# A nanobody against a bacterial cupin protein

The target is an (S)-ureidoglycine aminohydrolase cupin domain-containing protein from Actinomycetota, and the sequence shown may be just one domain of it.

Target sequence: MRAFSVRDAVLEADELDPAQIVSGTPAVSVLELGEGRGIWEITPGVVTDVEHDEIFVVLSGRATIEVEGGPAIEVGPGDVCLLDAGARTTWTVHETLRKVYQAH

The binder is a 122-residue nanobody, numbered sequentially along its chain rather than by an antibody scheme.

Starting binder sequence: QVQLVESGGGVVQAGGSLRLSCAASGSLSSNHHWAWYRQAPGNVRRLVAAIKSFDGSTNYEDSVRGRFTISRDNAENTVSLQMNSLKPEDTAIYYCNVVWYKHGGSSGRESWGQGTQVTVSS

Co-folded model of the target and the binder:
């Protein structure tokens, strides 16, 4: 049994490909917890991504996630989100967003 | 970097079959997924079929369902597209695509093949 504070966890800067950045200067940080699990954070800006299968819970912050060919959905603290592998997304990060996730 | 090498395109009569193959050079993480896209003249590139490395689940564009079969070989880092009952409207450049991840928290990395022409004559 292991316990981690999502709010207080110290994350390390992660690479964000400049080609993913649509606007602003977003920066990504992560703490890997093993087996596709972790804590992830992104600062304000607009980025694209190609997703993998993932469940995540937003601890703090706010963003709008648009799936190509689908809706744009706003997410914030306490929301549980499901992403499907191959989804092409655009994240508009309004306030620095921190999430706990499992992906594979 | 992962580079993709495609093969198997060509010219075939309507009703015929072709098998496309694509191999990755370099290391793929265990968490990756493959796709085939196609682009007809004057049109945007569109998804044809996809397969996940994790559980082998597949997704097909409606117009190819039942005629095309995507398969992968994780040991060989390859993906294939078996195309049966080909129609003139299947004529396009077919592109292999893989999305892979350095680790569970990273953004998806994407590689594309060079494209291979498939021409279905009536």

The site on the target includes strand residues such as V30, E32, W40 and D49 to E51, the loop from D14 to D17, helical Q20, and nearby H52, D53, R88 and H104. Many of these are acidic. All structures and binding effects here are computed, and experiments would be needed to confirm them. Each mutant is compared with the parent sequence, meaning the best design so far.

## CDR1 and CDR3 on the target surface

The first mutant changes H to L at position 33, G to P at 104 and S to T at 107. In the prediction, this seems to help binding. In CDR3, the binder's P104 rests against target G36, which glycine only grazed. T107 keeps serine's hydrogen bond to target Q20 and adds packing on L16 and D49. In CDR1, L33 makes less contact with target A85 and G86 than histidine did. Binder R109 trades its salt bridge with target E15 for a backbone hydrogen bond, and binder G105 loses its bond to target Y101. Proline's rigidity and threonine's extra methyl group may settle the loop, though no mutation is isolated. All three are carried forward.

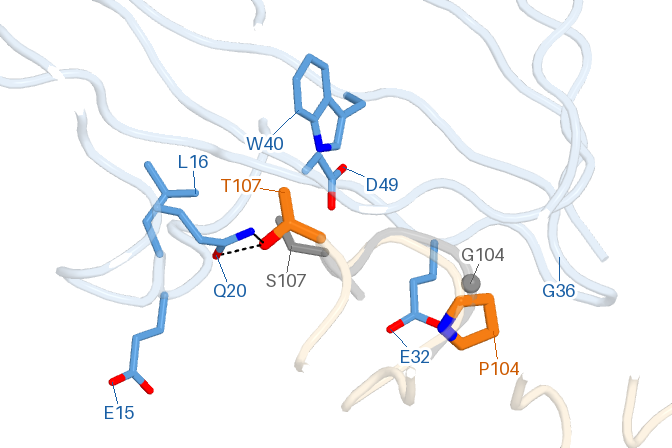
G to P at 104 and S to T at 107 are shown near target L16, Q20, G36 and D49, with old side chains gray, new ones orange and target residues blue. In every panel, a dashed line is a polar contact in that particular model; some don't hold up in repeat predictions, and the text doesn't count them.

The next mutant has L to Y at position 33 and G to K at 108. Binding is expected to fall far below that of the parent sequence, and no reliable complex emerges. In the parent, binder G108 hydrogen-bonds through its backbone to target Q20 and D49. So close an approach may leave little room for lysine, although tyrosine at 33 could also be responsible.

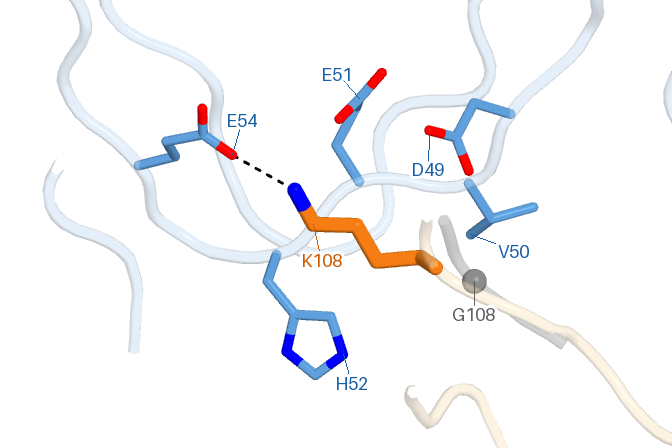
G to K at 108 is shown with target D49, V50, E51 and H52.

If L to K at position 33 is made alone, binding is likely to be much poorer. The model cannot place this binder with confidence. Leucine only brushes target A85 and G86, so lost contacts explain little. Perhaps a charge is unwelcome beside these small, uncharged residues, or it disturbs the binder's own loops.

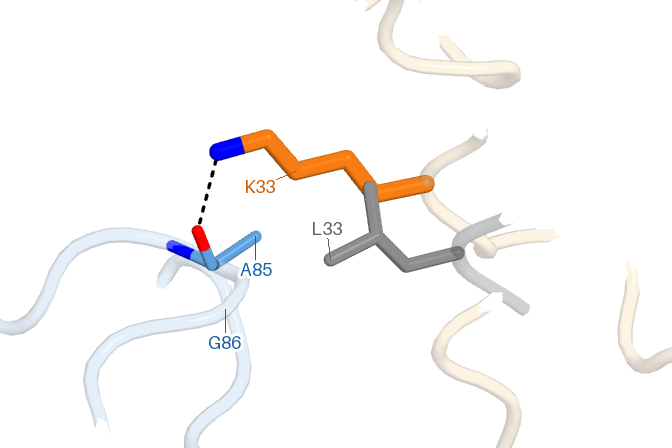
L to K at 33 is shown with target A85 and G86.

The binder is next altered by K to Y at position 102 and G to V at 108. Its predicted grip is greatly loosened, and its placement becomes uncertain. Tyrosine cannot reproduce the salt bridge from binder K102 to target E15, while branched valine may crowd the backbone bonds at 108. The two effects cannot be separated here.

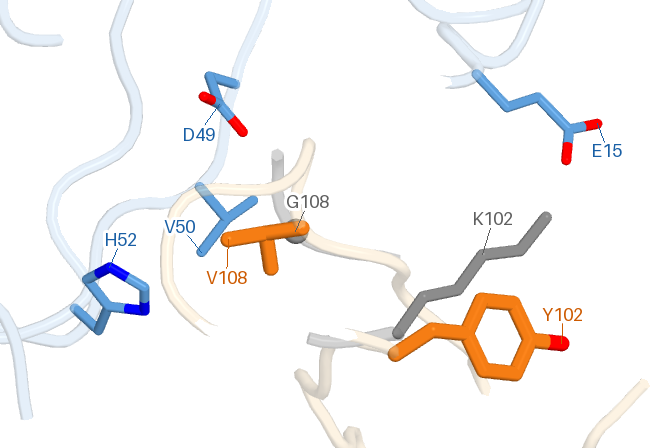
G to V at 108 and K to Y at 102 are shown with target E15, D49, V50 and H52.

## CDR2 and its neighbouring loops

Changing K to R at position 52, F to L at 54 and G to Y at 108 seems to hurt badly in the model, which finds no convincing pose. In the parent, binder K52 forms a salt bridge with target D53 and lies against A85, while binder F54 packs on target H104. These CDR2 mutations preserve charge and hydrophobicity, respectively, so the large ring at 108 is the more obvious suspect, though unproven.

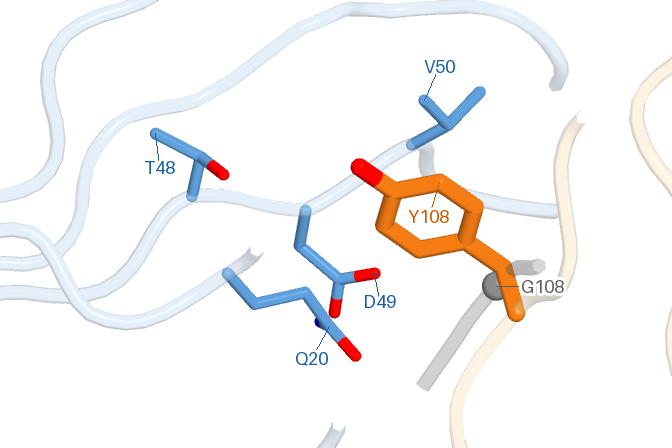
G to Y at 108 is shown with target Q20, T48, D49 and V50.

With N to S at position 31, F to L at 54 and G to R at 105, binding is expected to decrease sharply. No dependable arrangement is found. Binder N31 and F54 both touch target H104 in the parent, and smaller replacements might not reach it. Binder G105 makes a backbone hydrogen bond to target W40, which a long arginine could obstruct.

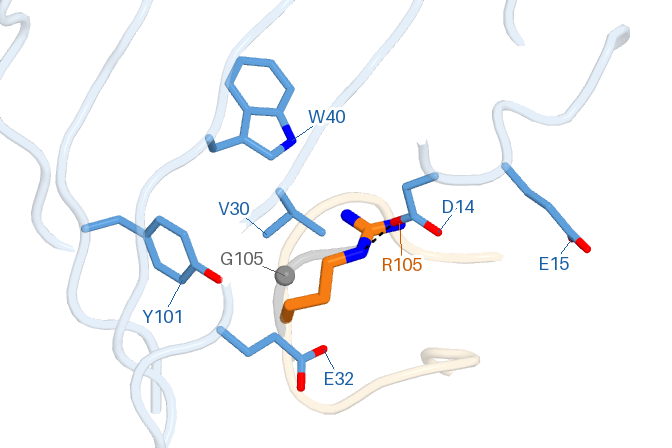
G to R at 105 is shown with target D14, E15, V30, E32, W40 and Y101.

## CDR3 along the strands and the acidic loop

If V to K at position 99, T to S at 107 and G to K at 108 are made together, binding is likely to be far poorer, with no trustworthy pose. Binder V99 ordinarily packs against target V50, a hydrophobic pairing that lysine suits poorly. Serine removes a methyl group near target L16 and D49, and lysine at 108 again risks crowding. Adding positive charge near an acidic surface is evidently not enough in this model.

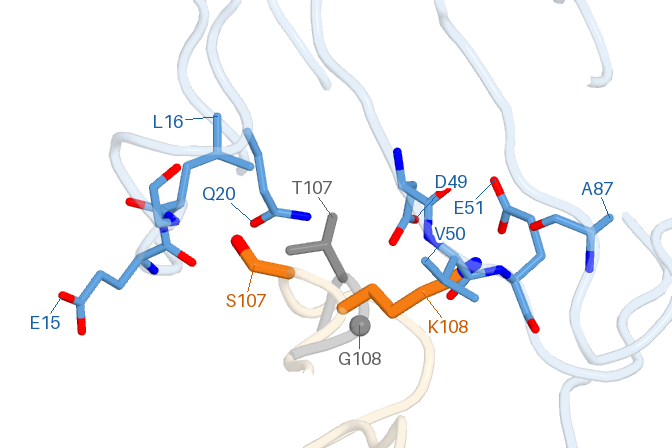
T to S at 107 and G to K at 108 are shown near target L16, Q20, D49 and V50, with the mutant laid onto the earlier design's pose.

Another mutant carries N to Y at position 31 and R to V at 109. Its modelled grip stays about as it was. Binder Y31 makes no lasting contact, where asparagine bonded to the backbone of target H104. V109 gives up arginine's bond to the backbone of target E15 and only skims D17, and binder H103 loses a hydrogen bond to target E32. These contacts appear dispensable here, but the parent sequence is retained.

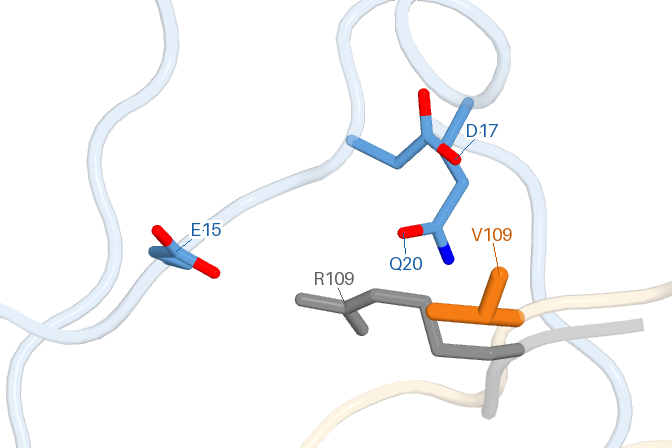
R to V at 109 is shown with target E15, D17 and Q20.

The single change of K to N at position 102 seems to help predicted binding a great deal. Lysine's salt bridge with target E15 disappears, and asparagine scarcely reaches that residue. Next door, binder H103 gains packing on target D14 while losing its hydrogen bond to E32. The contacts do not fully explain so large a gain, but a short, neutral side chain may let the loop sit better. N102 joins the parent sequence, in which binder R109 now forms a salt bridge with target E15.

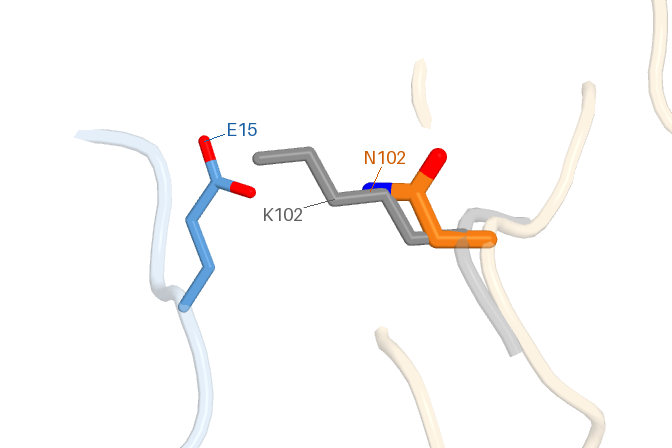
K to N at 102 is shown with target E15.

Once G to E at position 105 and R to V at 109 are introduced, binding is expected to drop steeply, and the pose is unresolved. Valine removes the salt bridge with target E15, but it was tolerated in an earlier parent. Suspicion therefore leans toward glutamate, which adds bulk where the binder's backbone meets target W40 and brings negative charge to an acidic site.

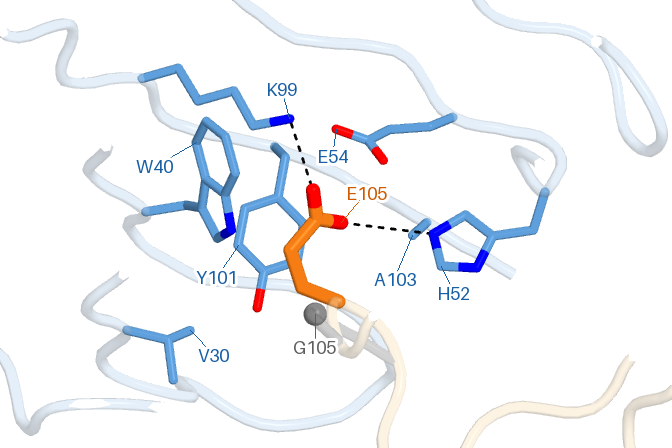
G to E at 105 is shown with target V30, W40, H52, E54 and Y101.

If P to L at position 104, G to S at 105 and T to S at 107 are combined, binding is likely to be much weaker. The model settles on no clear complex. In the parent, binder P104 packs on target G36 and bonds through its backbone to H52, just before G105 meets target W40. Proline restricts backbone angles, whereas glycine permits unusual ones, so replacing both may undo this turn. Serine at 107 could also reduce packing on target D49.

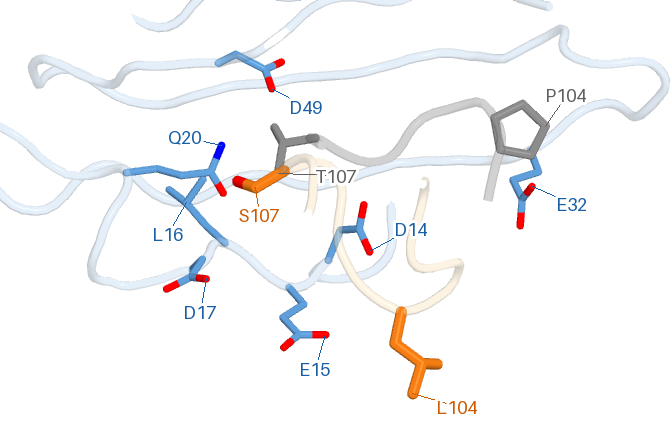
P to L at 104 and T to S at 107 are shown near target L16, Q20, E32 and D49, with the mutant laid onto the earlier design's pose.

The binder is then altered by N to L at position 97, H to Y at 103 and G to F at 105. Its computed grip is severely loosened, leaving no credible pose. Binder N97 has only marginal contact with target R88, but H103 hydrogen-bonds to target D14 and packs against D14, V30 and E32. A larger tyrosine may fit poorly there, and phenylalanine may keep the backbone at 105 from reaching target W40.

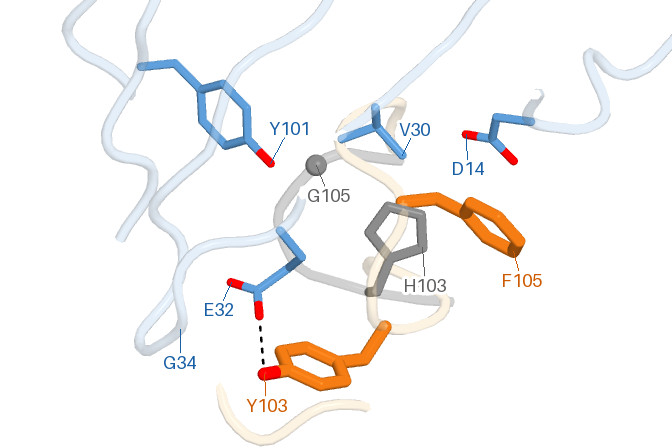
H to Y at 103 and G to F at 105 are shown with target D14, V30, E32, G34 and Y101.

## The flanks of the site and the CDR3 backbone

Changing N to M at position 31 and R to F at 109 seems to help, according to the prediction. Binder M31 exchanges a hydrogen bond to the backbone of target H104 for packing on H52 and H104. F109 replaces the salt bridge to target E15 with packing on E15 and D17, and binder N102 gains a hydrogen bond to E15. Flexible methionine can mould to histidine rings, and phenylalanine can cover the carbon atoms of acidic side chains. Either could account for the gain, and both enter the parent sequence.

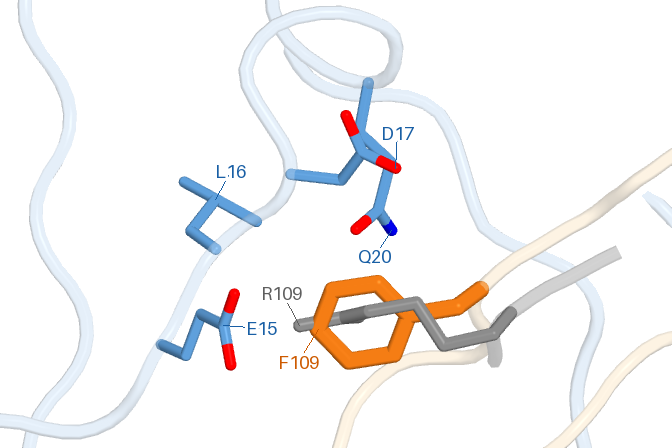
R to F at 109 is shown with target E15, L16, D17 and Q20.

With N to Y at position 102 and G to A at 108, binding is expected to decrease relative to the parent sequence. Binder Y102 loses asparagine's hydrogen bond and hardly meets target E15. A108 keeps the backbone bond to target D49, adds one to Q20 and packs on V50. A methyl group thus appears to fit, so the cost may lie at 102, although strain from alanine cannot be excluded.

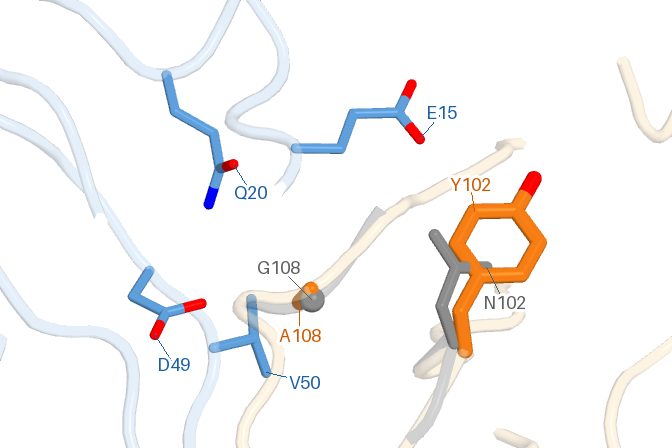
G to A at 108 and N to Y at 102 are shown with target E15, Q20, D49 and V50.

If V to S at position 99, T to P at 107 and F to H at 109 are made, binding is likely to be far poorer, and no firm pose is obtained. Serine offers less hydrophobic surface to target V50. Proline lacks threonine's hydroxyl for bonding to target Q20, and histidine is a smaller, more polar cover for target E15 and D17. Any of these could contribute.

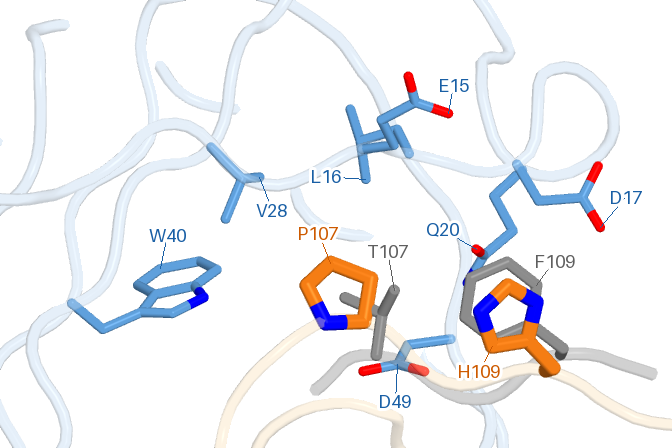
T to P at 107 and F to H at 109 are shown with target E15, L16, D17, Q20 and D49.

A further mutant alters P to K at position 104, G to P at 105 and T to L at 107. Its predicted grip is much loosened. Binder K104 shifts from target G36 and H52 to V30 and E32, and P105 packs on target Y101 instead of bonding to W40. L107 packs on target L16 and D49 but loses the bond to Q20, which binder G108 picks up. The binder's own Y101 also loses its bond to the backbone of target E51. The new packing apparently cannot repay the disrupted hydrogen bonding.

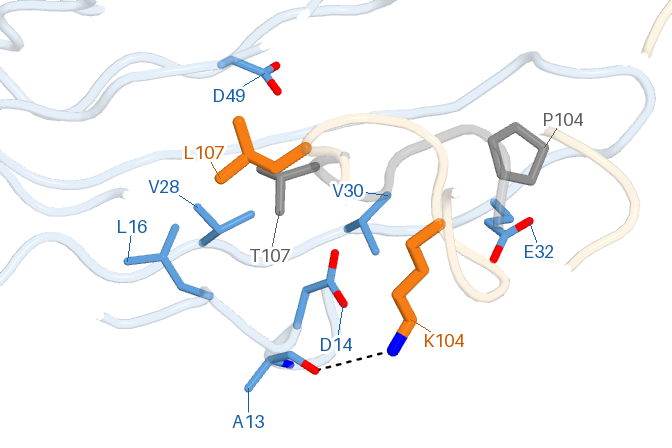
P to K at 104 and T to L at 107 are shown near target L16, V30, E32 and D49, with the old binder laid onto the new pose.

Changing G to Y at position 108 and F to H at 109 seems to hurt modelled binding greatly. Binder Y108 packs on target Q20, D49 and V50 but forfeits the backbone bond to D49, and H109 finds no stable partner. Binder N102 and H103 also lose their bonds to target E15 and D14. The tyrosine may wedge CDR3 away from the acidic loop, or histidine may fail to hold it there.

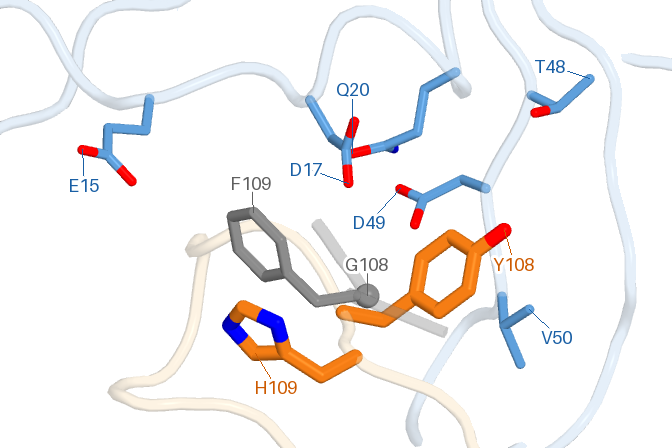
G to Y at 108 and F to H at 109 are shown with target E15, D17, Q20, D49 and V50.

## What this target wants from a binder

The best design combines M31, L33, N102, P104, T107 and F109. It has a confidently modelled interface and is predicted to bind far better than the starting nanobody.

Final binder sequence: QVQLVESGGGVVQAGGSLRLSCAASGSLSSMHLWAWYRQAPGNVRRLVAAIKSFDGSTNYEDSVRGRFTISRDNAENTVSLQMNSLKPEDTAIYYCNVVWYNHPGSTGFESWGQGTQVTVSS

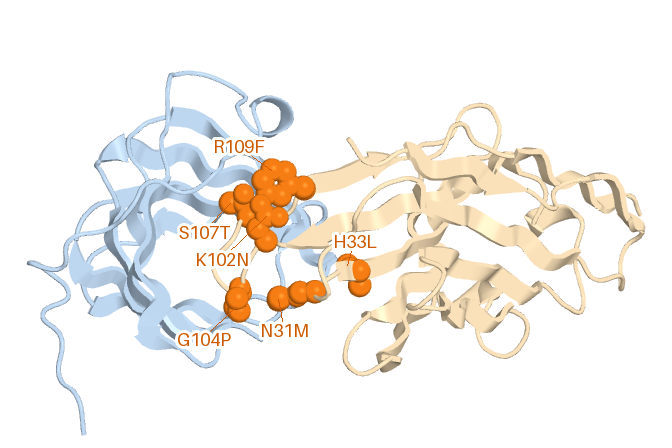
The whole final complex is shown with the target pale blue, the binder pale orange and side chains that differ from the start as orange spheres.

The predictions favor a CDR3 that lies close to the target and bonds through its backbone. Binder P104 meets target G36 and H52, G105 meets W40, and G108 meets D49. Every mutant replacing either glycine fares worse, though always alongside other mutations.

Among binder side chains, the clearest preference is for short, neutral asparagine over lysine at 102, beside target E15. The favored design also has a small hydrophobic residue at 99 against target V50, histidine at 103 against D14, V30 and E32, and a hydroxyl at 107 for Q20. On the flanks, methionine at 31 packs on target H52 and H104, and phenylalanine at 109 on E15 and D17.

Other binder contacts persist without being tested individually. Y101 bonds to the backbone of target V50 and E51, K52 pairs with target D53, and Y37 and E110 engage target R88.

The predictions argue against lysine at 33, bulk at 105 or 108, and adding positive charge simply because the site is acidic. They favor a loop that fits the surface closely, even at the price of a salt bridge.